# Designing a nanobody against a Ureaplasma diversum DUF4258 protein

The target is a DUF4258 domain-containing protein from Ureaplasma diversum, or possibly one domain of it.

Target sequence: MSYYGIIKYKLTDHAISRLKQREPKFKDMSNIMISAHINQRLNNIRPAYTDTNGYLVYIDPYNHGYSFLINQDNIVITYTKRSINKGDFYAKRRW

Starting nanobody: QVQLQESGGGLVQAGGSLRLSCAASGNNFKIIEEGWYRQAPGKEREFVASIISGGDTDYADSVKGRFTISRDNAKNTVYLQMNSLKPEDTAVYYCAVFVGYGANPTVVKEYWGQGTQVTVSS

This is the structural model for those sequences.
């Protein structure tokens, strides 16, 4: 068994599109290469919080201004800029 | 099934403002993300702005500080407030809605409006 066939997180086409919009290097990669790269980013981190719809928000360790939205089945739904000082503040600030 | 109705486009002088609206209708859908995209003649469609269900927003660098996306959950309507418009903002603007359905939320379906023309004269 090859060790590097392990993929925990599955990316939607939408998430891949958003990644390409934000990181030009992904435009030159296959979807398989993008998936492997993003799984490398995600495999040793925890979600920062859960949004009001029950989706997990993971801060991108390579770009702290951006986050992955991931459902309970480890499906990466989207990739978006995180607004620390605005809308998502209410989801976290009560600690 | 989601249907989208865009409005608010038109002709405006450079430096002016427009507000685009996109009303979504349909049954049994959960909106994950809504956004605006634009396409100028002879160019690829490009990302403009997005808002996710948790409230986080994102913008293309070319529109940051000038455009604001917002949502009225009671009306299922997303808005794009466009200020300080420039001739290079001239394009057909499309709203997009990304939704999950039913017991298999692992699929994100996308719905697109028909587009609304925005023309910014110098």
């Amino acid at each position: 068994m090859s060790y590097y066939g392990i993929i925990k997180y599955k990316l939607t086409d939408h998430a891949i599109s958003r990644l390409k919009q934000r990181e030009p290097k992904f435009k030159d990669m296959s979807n398989i290469m993008i998936s492997a790269h993003i799984n490398q980013r995600l495999n040793n981190i925890r979600p920062a919080y859960t949004d009001t719809n029950g989706y997990l928000v993971y801060i991108d360790p390579y770009n702290h201004g951006y986050s992955f939205l991931i459902n309970q089945d480890n499906i990466v739904i989207t990739y978006t800029k995180r607004s620390i000082n605005k809308g998502d503040f209410y989801a976290k600030r009560r600690w | 099934q989601v249907q989208l109705q865009e409005s608010g486009g038109g002709l405006v002088q450079a430096g002016g403002s427009l507000r685009l609206s996109c009303a979504a209708s349909g049954n049994n859908f959960k909106i994950i993300e809504e956004g605006w995209y634009r396409q100028a003649p002879g160019k690829e469609r490009e990302f403009v702005a997005s808002i996710i269900s948790g409230g986080d927003t994102d913008y293309a660098d070319s529109v940051k500080g000038r455009f604001t996306i917002s949502r009225d959950n009671a009306k299922n309507t997303v808005y794009l407030q466009m200020n300080s418009l420039k001739p290079e903002d001239t394009a057909v603007y499309y709203c997009a809605v990304f939704v999950g359905y039913g017991a298999n939320p692992t699929v994100v379906k996308e719905y697109w409006g028909q587009g609304t023309q925005v023309t910014v004269s110098s």

The target's site combines helical residues (His14, Arg18), a strand surface (Tyr55, Ile75, Ile77, Thr78) and polar loops (Asn53, Asp73, Arg82). Numbering is sequential along each chain, rather than by an antibody scheme. All structures and outcomes here are computed predictions, unverified by experiment.

## 1. Ser53Asp

Does the Ser53Asp variant improve binding to the target?

Prediction: No; binding is about the same. Either CDR2 side chain hydrogen-bonds to target Asn53. Elsewhere, binder Asp56 gains a salt bridge to target Arg82, while binder Asp58 and Asp61 lose theirs to target Arg18 and Arg22, respectively. These shifts may offset each other. The starting design remains the running best.

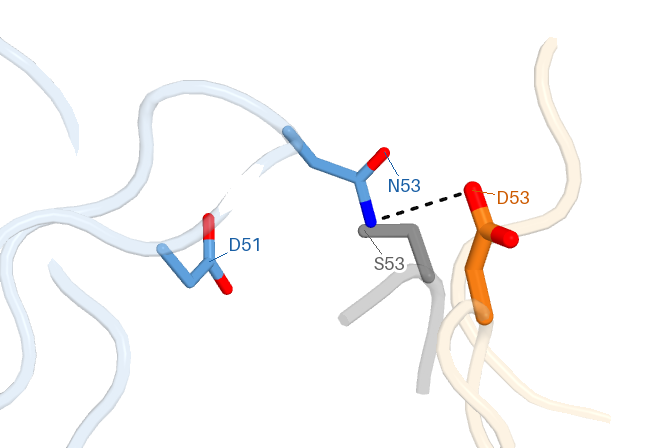
Ser53Asp beside target Asp51 and Asn53, with the old side chain gray, the new one orange and target residues blue. Dashes in these pictures mark polar contacts in a single prediction; the discussion ignores those that don't recur across predictions.

## 2. Ile32Glu, Glu33Ile, Phe98Gly

How would Ile32Glu, Glu33Ile and Phe98Gly change engagement with the target?

Prediction: They weaken it greatly. In the running best, CDR1's Ile32 rests on target Ile77, and both Glu33 and CDR3's Phe98 meet target His14. The variant cannot be placed reliably and is dropped, with no single mutation clearly responsible.

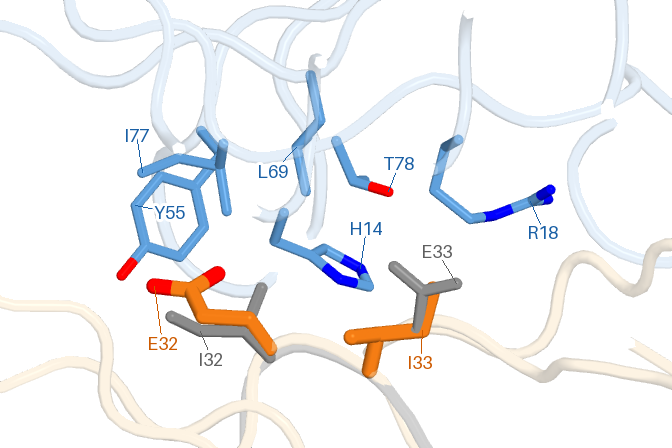
Glu33Ile and Ile32Glu overlaid on the earlier pose, near target His14, Arg18 and Ile77.

## 3. Glu33Ile

With Glu33Ile alone, does the nanobody hold on as well as before?

Prediction: No, far less well. The glutamate hydrogen-bonds to target His14 and Thr78 and pairs with Arg18. Isoleucine can do neither, which probably explains why no dependable pose emerges. Glu33 stays.

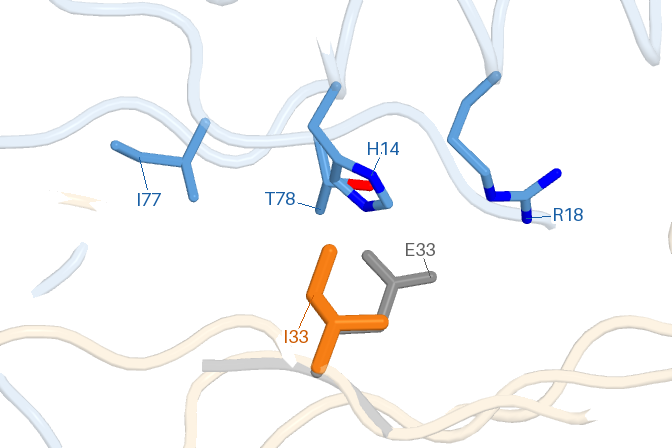
Glu33Ile overlaid on the earlier pose, near target His14, Arg18 and Thr78.

## 4. Ile52Gln, Asp56Ile, Asp58Tyr

Which way does binding move with Ile52Gln, Asp56Ile and Asp58Tyr?

Prediction: Downward. Before these CDR2 mutations, Ile52 lies against target Thr80, Asp56 only grazes the surface, and Asp58 forms salt bridges with target Arg18 and Arg22. Removing acids beside a basic patch may hurt, but the variant's placement is uncertain. It is set aside.

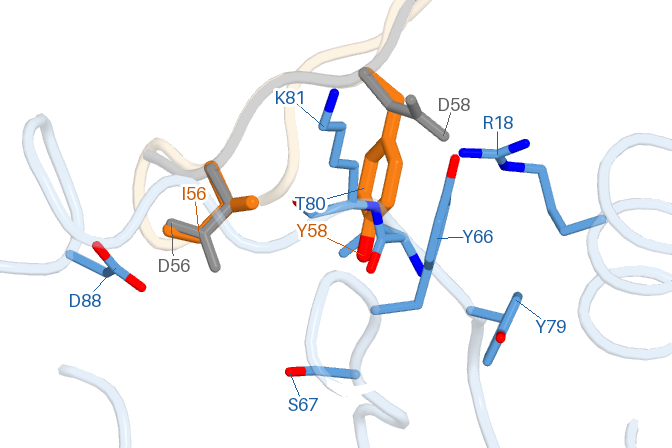
Asp58Tyr and Asp56Ile overlaid on the earlier pose, near target Arg18, Tyr66 and Lys81.

## 5. Asp56Thr, Asp58Tyr, Thr106Asn

Do Asp56Thr, Asp58Tyr and Thr106Asn improve binding?

Prediction: No, a large regression. Binder Asp56 and CDR3's Thr106 make only glancing contact beforehand, so suspicion falls on losing Asp58's charge. With combined mutations and no trustworthy pose, that remains an inference. None is kept.

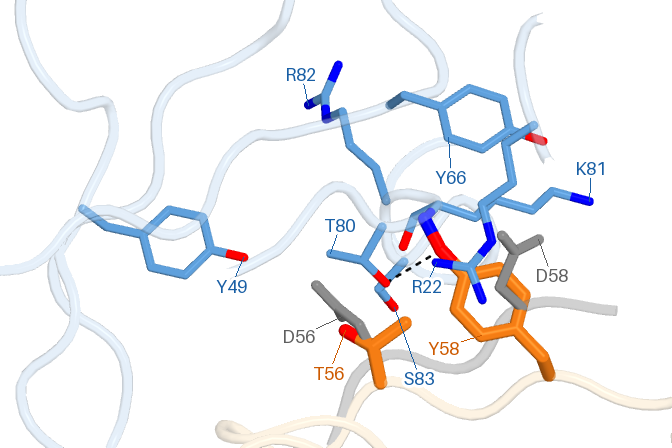
Asp58Tyr and Asp56Thr near target Arg22, Lys81 and Arg82.

## 6. Phe98Leu

How would Phe98Leu change engagement?

Prediction: It strengthens engagement. Leucine preserves this CDR3 position's contact with target His14. Binder Glu110 also gains a hydrogen bond to that histidine, and binder Asp56 settles against target Arg82. The smaller hydrophobic side chain may let its neighbours fit better. This becomes the running best.

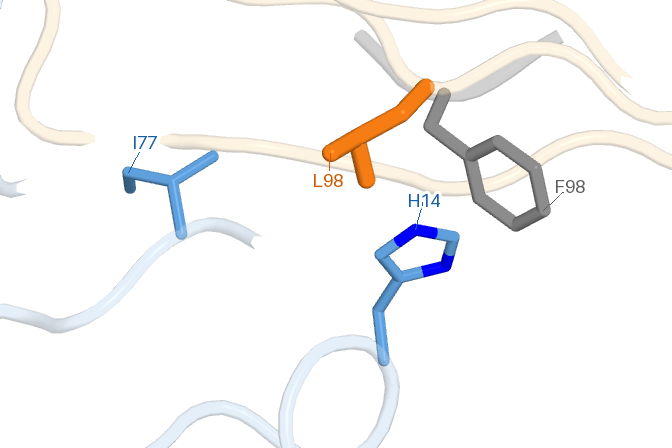
Phe98Leu beside target His14 and Ile77.

## 7. Ile32Phe

Does the Ile32Phe variant hold on as well as the running best?

Prediction: No, less well. Both CDR1 side chains touch target Tyr55 and Ile77, and binder Leu98 even gains contact with the latter. The contacts do not explain the decline. Ile32 stays.

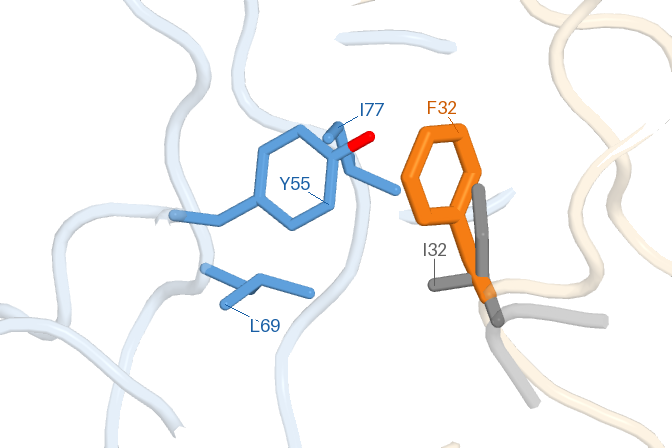
Ile32Phe beside target Tyr55, Leu69 and Ile77.

## 8. Gly54Leu, Asp58Asn, Asn104Ile

In which direction do Gly54Leu, Asp58Asn and Asn104Ile move binding?

Prediction: Sharply downward. Beforehand, CDR2's Gly54 has no consistent partner and CDR3's Asn104 touches target Gln72. Asparagine keeps binder Asp58's shape but removes the charge facing the target's arginines. That is a plausible cause, though not an isolated one. The variant finds no convincing pose and is discarded.

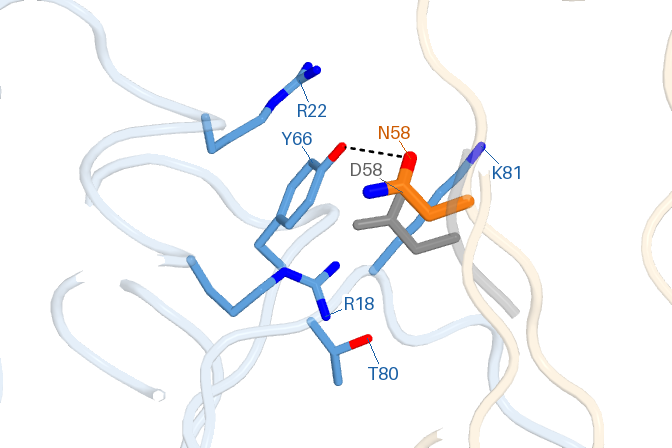
Asp58Asn near target Arg18, Arg22 and Lys81.

## 9. Gly54Asp, Asp58Leu, Leu98Arg

Does combining Gly54Asp, Asp58Leu and Leu98Arg improve binding?

Prediction: No, a severe regression. The binder loses Asp58 and puts a positive charge where Leu98 meets target His14. Either could hurt, and the new acid at binder position 54 does not rescue the combination. No reliable pose results, and the running best stands.

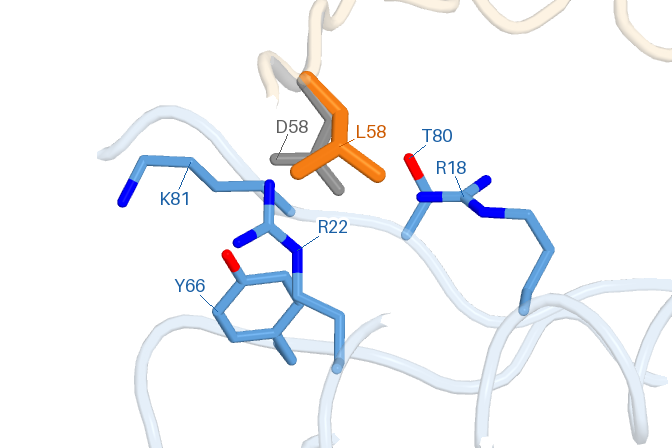
Asp58Leu overlaid on the earlier pose, near target Arg18, Arg22 and Lys81.

## 10. Asn28Ile

What does Asn28Ile do to engagement?

Prediction: It leaves engagement essentially unchanged. Neither side chain at this CDR1 position makes lasting contact, and binder Ser50 loses its hydrogen bond to target Arg18 without evident cost. The mutation is not adopted.

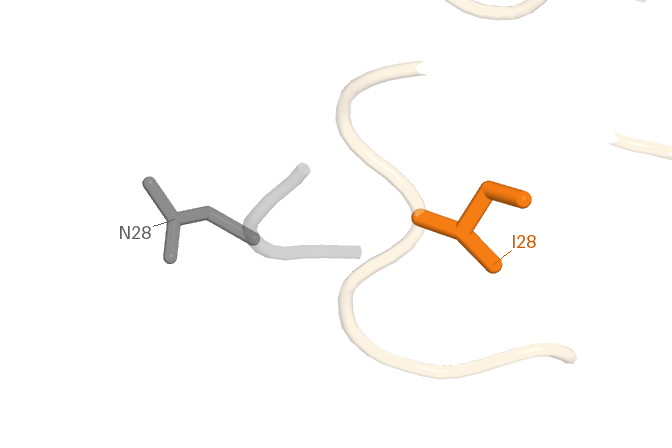
Asn28Ile, with the old binder overlaid on the new pose and no target residue close enough to draw.

## 11. Glu33Phe

Does the Glu33Phe variant keep its hold on the target?

Prediction: No, it holds on less well. The ring lies against target His14 and Arg18, but glutamate's hydrogen bonds and salt bridge disappear, as does binder Ser50's bond to Arg18. Together with Glu33Ile, this suggests that nonpolar contact cannot replace the polar network. Glu33 stays.

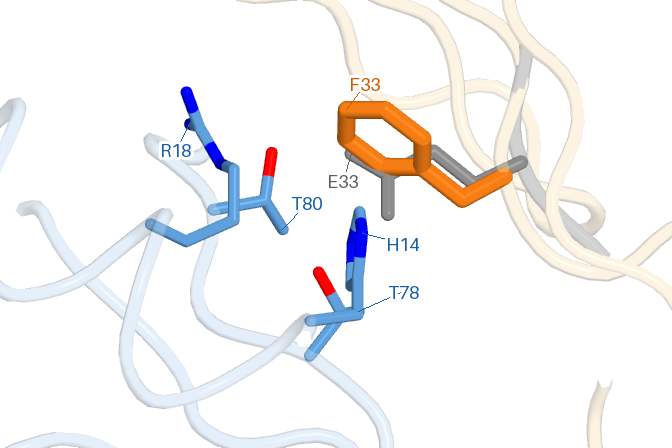
Glu33Phe beside target His14, Arg18 and Thr78.

## 12. Lys30Arg, Gly100Thr, Val108Tyr

Which way does binding go with Lys30Arg, Gly100Thr and Val108Tyr?

Prediction: Upward. In CDR3, Val108 touches target Ile77, whereas tyrosine also reaches Thr12 and Ile75 and hydrogen-bonds to Asn71. Binder Arg30 and Thr100 merely brush target Tyr55, and Lys30's contact with target Asn53 is lost. The ring's wider coverage may explain the gain, but it is not tested alone. All three mutations enter the running best.

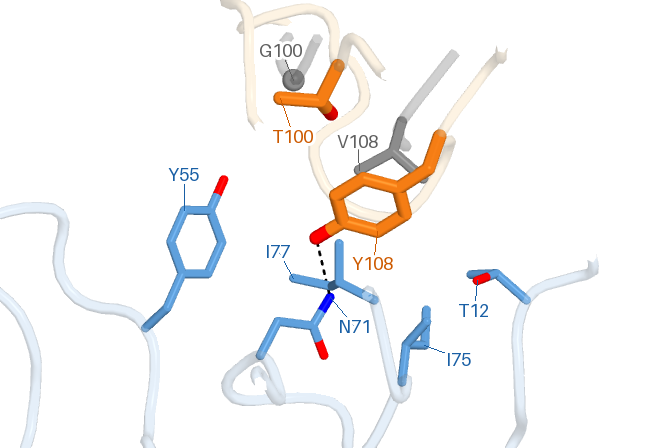
Val108Tyr and Gly100Thr near target Tyr55, Asn71, Ile75 and Ile77.

## 13. Tyr59Val

Is Tyr59Val an improvement in binding?

Prediction: No; binding is neither clearly better nor worse. This CDR2 position hydrogen-bonds to target Arg22 through its backbone, which valine also does. The running best is unchanged.

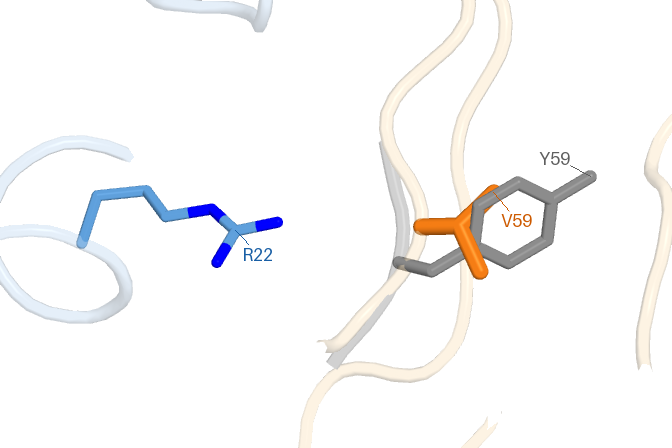
Tyr59Val beside target Arg22.

## 14. Tyr59Val, Tyr101Leu, Thr106Arg

How would Tyr59Val, Tyr101Leu and Thr106Arg together change engagement?

Prediction: They strengthen it. Where CDR3's Thr106 only skims the target, arginine lies against target Asp73 and forms a salt bridge. Binder Val59 and Leu101 have no stable partners. Other contacts shift: binder Asp56 gains a hydrogen bond to target Ser83, while binder Tyr108 loses its bond to target Asn71. The new charge pair is a plausible contributor, and the whole set is carried forward.

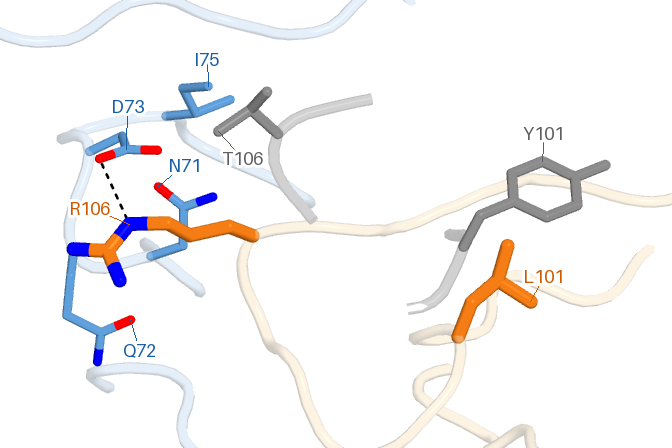
Thr106Arg and Tyr101Leu, with target Asn71, Asp73 and Ile75.

## 15. Arg30Asn, Ile31Gln, Tyr108His

With Arg30Asn, Ile31Gln and Tyr108His, does the nanobody hold on equally well?

Prediction: No, less well. The CDR1 positions lose hydrogen bonds to target Thr52 and Asn53. Binder His108 still touches target Ile77 but no longer Thr12 or Ile75. Either loss could matter, and the variant is dropped.

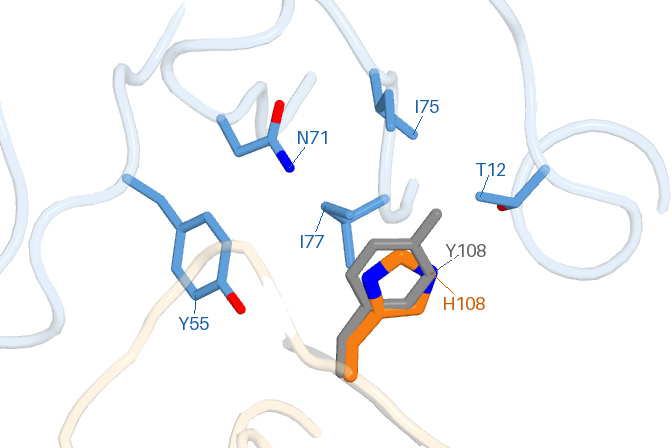
Tyr108His near target Thr12, Ile75 and Ile77.

## 16. Arg106Asn

In which direction does Arg106Asn move binding?

Prediction: Steeply downward. Asparagine hydrogen-bonds to target Asn71 and Asp73 but cannot form the salt bridge. Binder Leu98 also loses contact with target Thr78, and binder Pro105 its backbone bond to Asn71. Since uncharged threonine is tolerated in earlier designs, the drop may reflect these shifts as well as the lost charge. Arg106 stays.

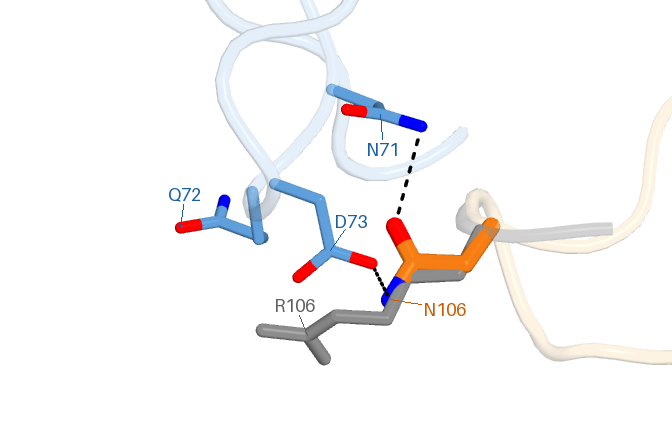
Arg106Asn beside target Asn71, Gln72 and Asp73.

## What this target wants

The overall best is variant 14, predicted to bind far better than the start. It carries Lys30Arg, Tyr59Val, Phe98Leu, Gly100Thr, Tyr101Leu, Thr106Arg and Val108Tyr.

Final nanobody: QVQLQESGGGLVQAGGSLRLSCAASGNNFRIIEEGWYRQAPGKEREFVASIISGGDTDVADSVKGRFTISRDNAKNTVYLQMNSLKPEDTAVYYCAVLVTLGANPRVYKEYWGQGTQVTVSS

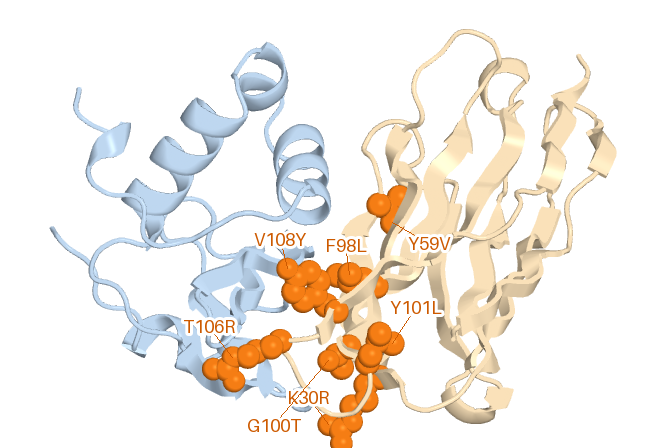
The final complex, with the target pale blue, the binder pale orange and side chains that differ from the start as orange spheres.

The predictions favor complementary charges: binder Glu33 facing target His14, Arg18 and Thr78, and binder Arg106 facing target Asp73. Single mutations support both. Keeping binder Asp58 near target Arg18 also appears favorable, although it is only ever replaced alongside other mutations.

For packing, they favor leucine over phenylalanine at binder position 98, against target His14, and isoleucine at binder position 32, against target Tyr55. Combined mutations point to tyrosine at binder position 108, spanning target Thr12, Ile75 and Ile77. Binder positions 28 and 59 tolerate the replacements tried.

On the binder, the predictions argue against hydrophobic residues at 33, phenylalanine at 32, asparagine at 106 and, less certainly, removing the acid at 58.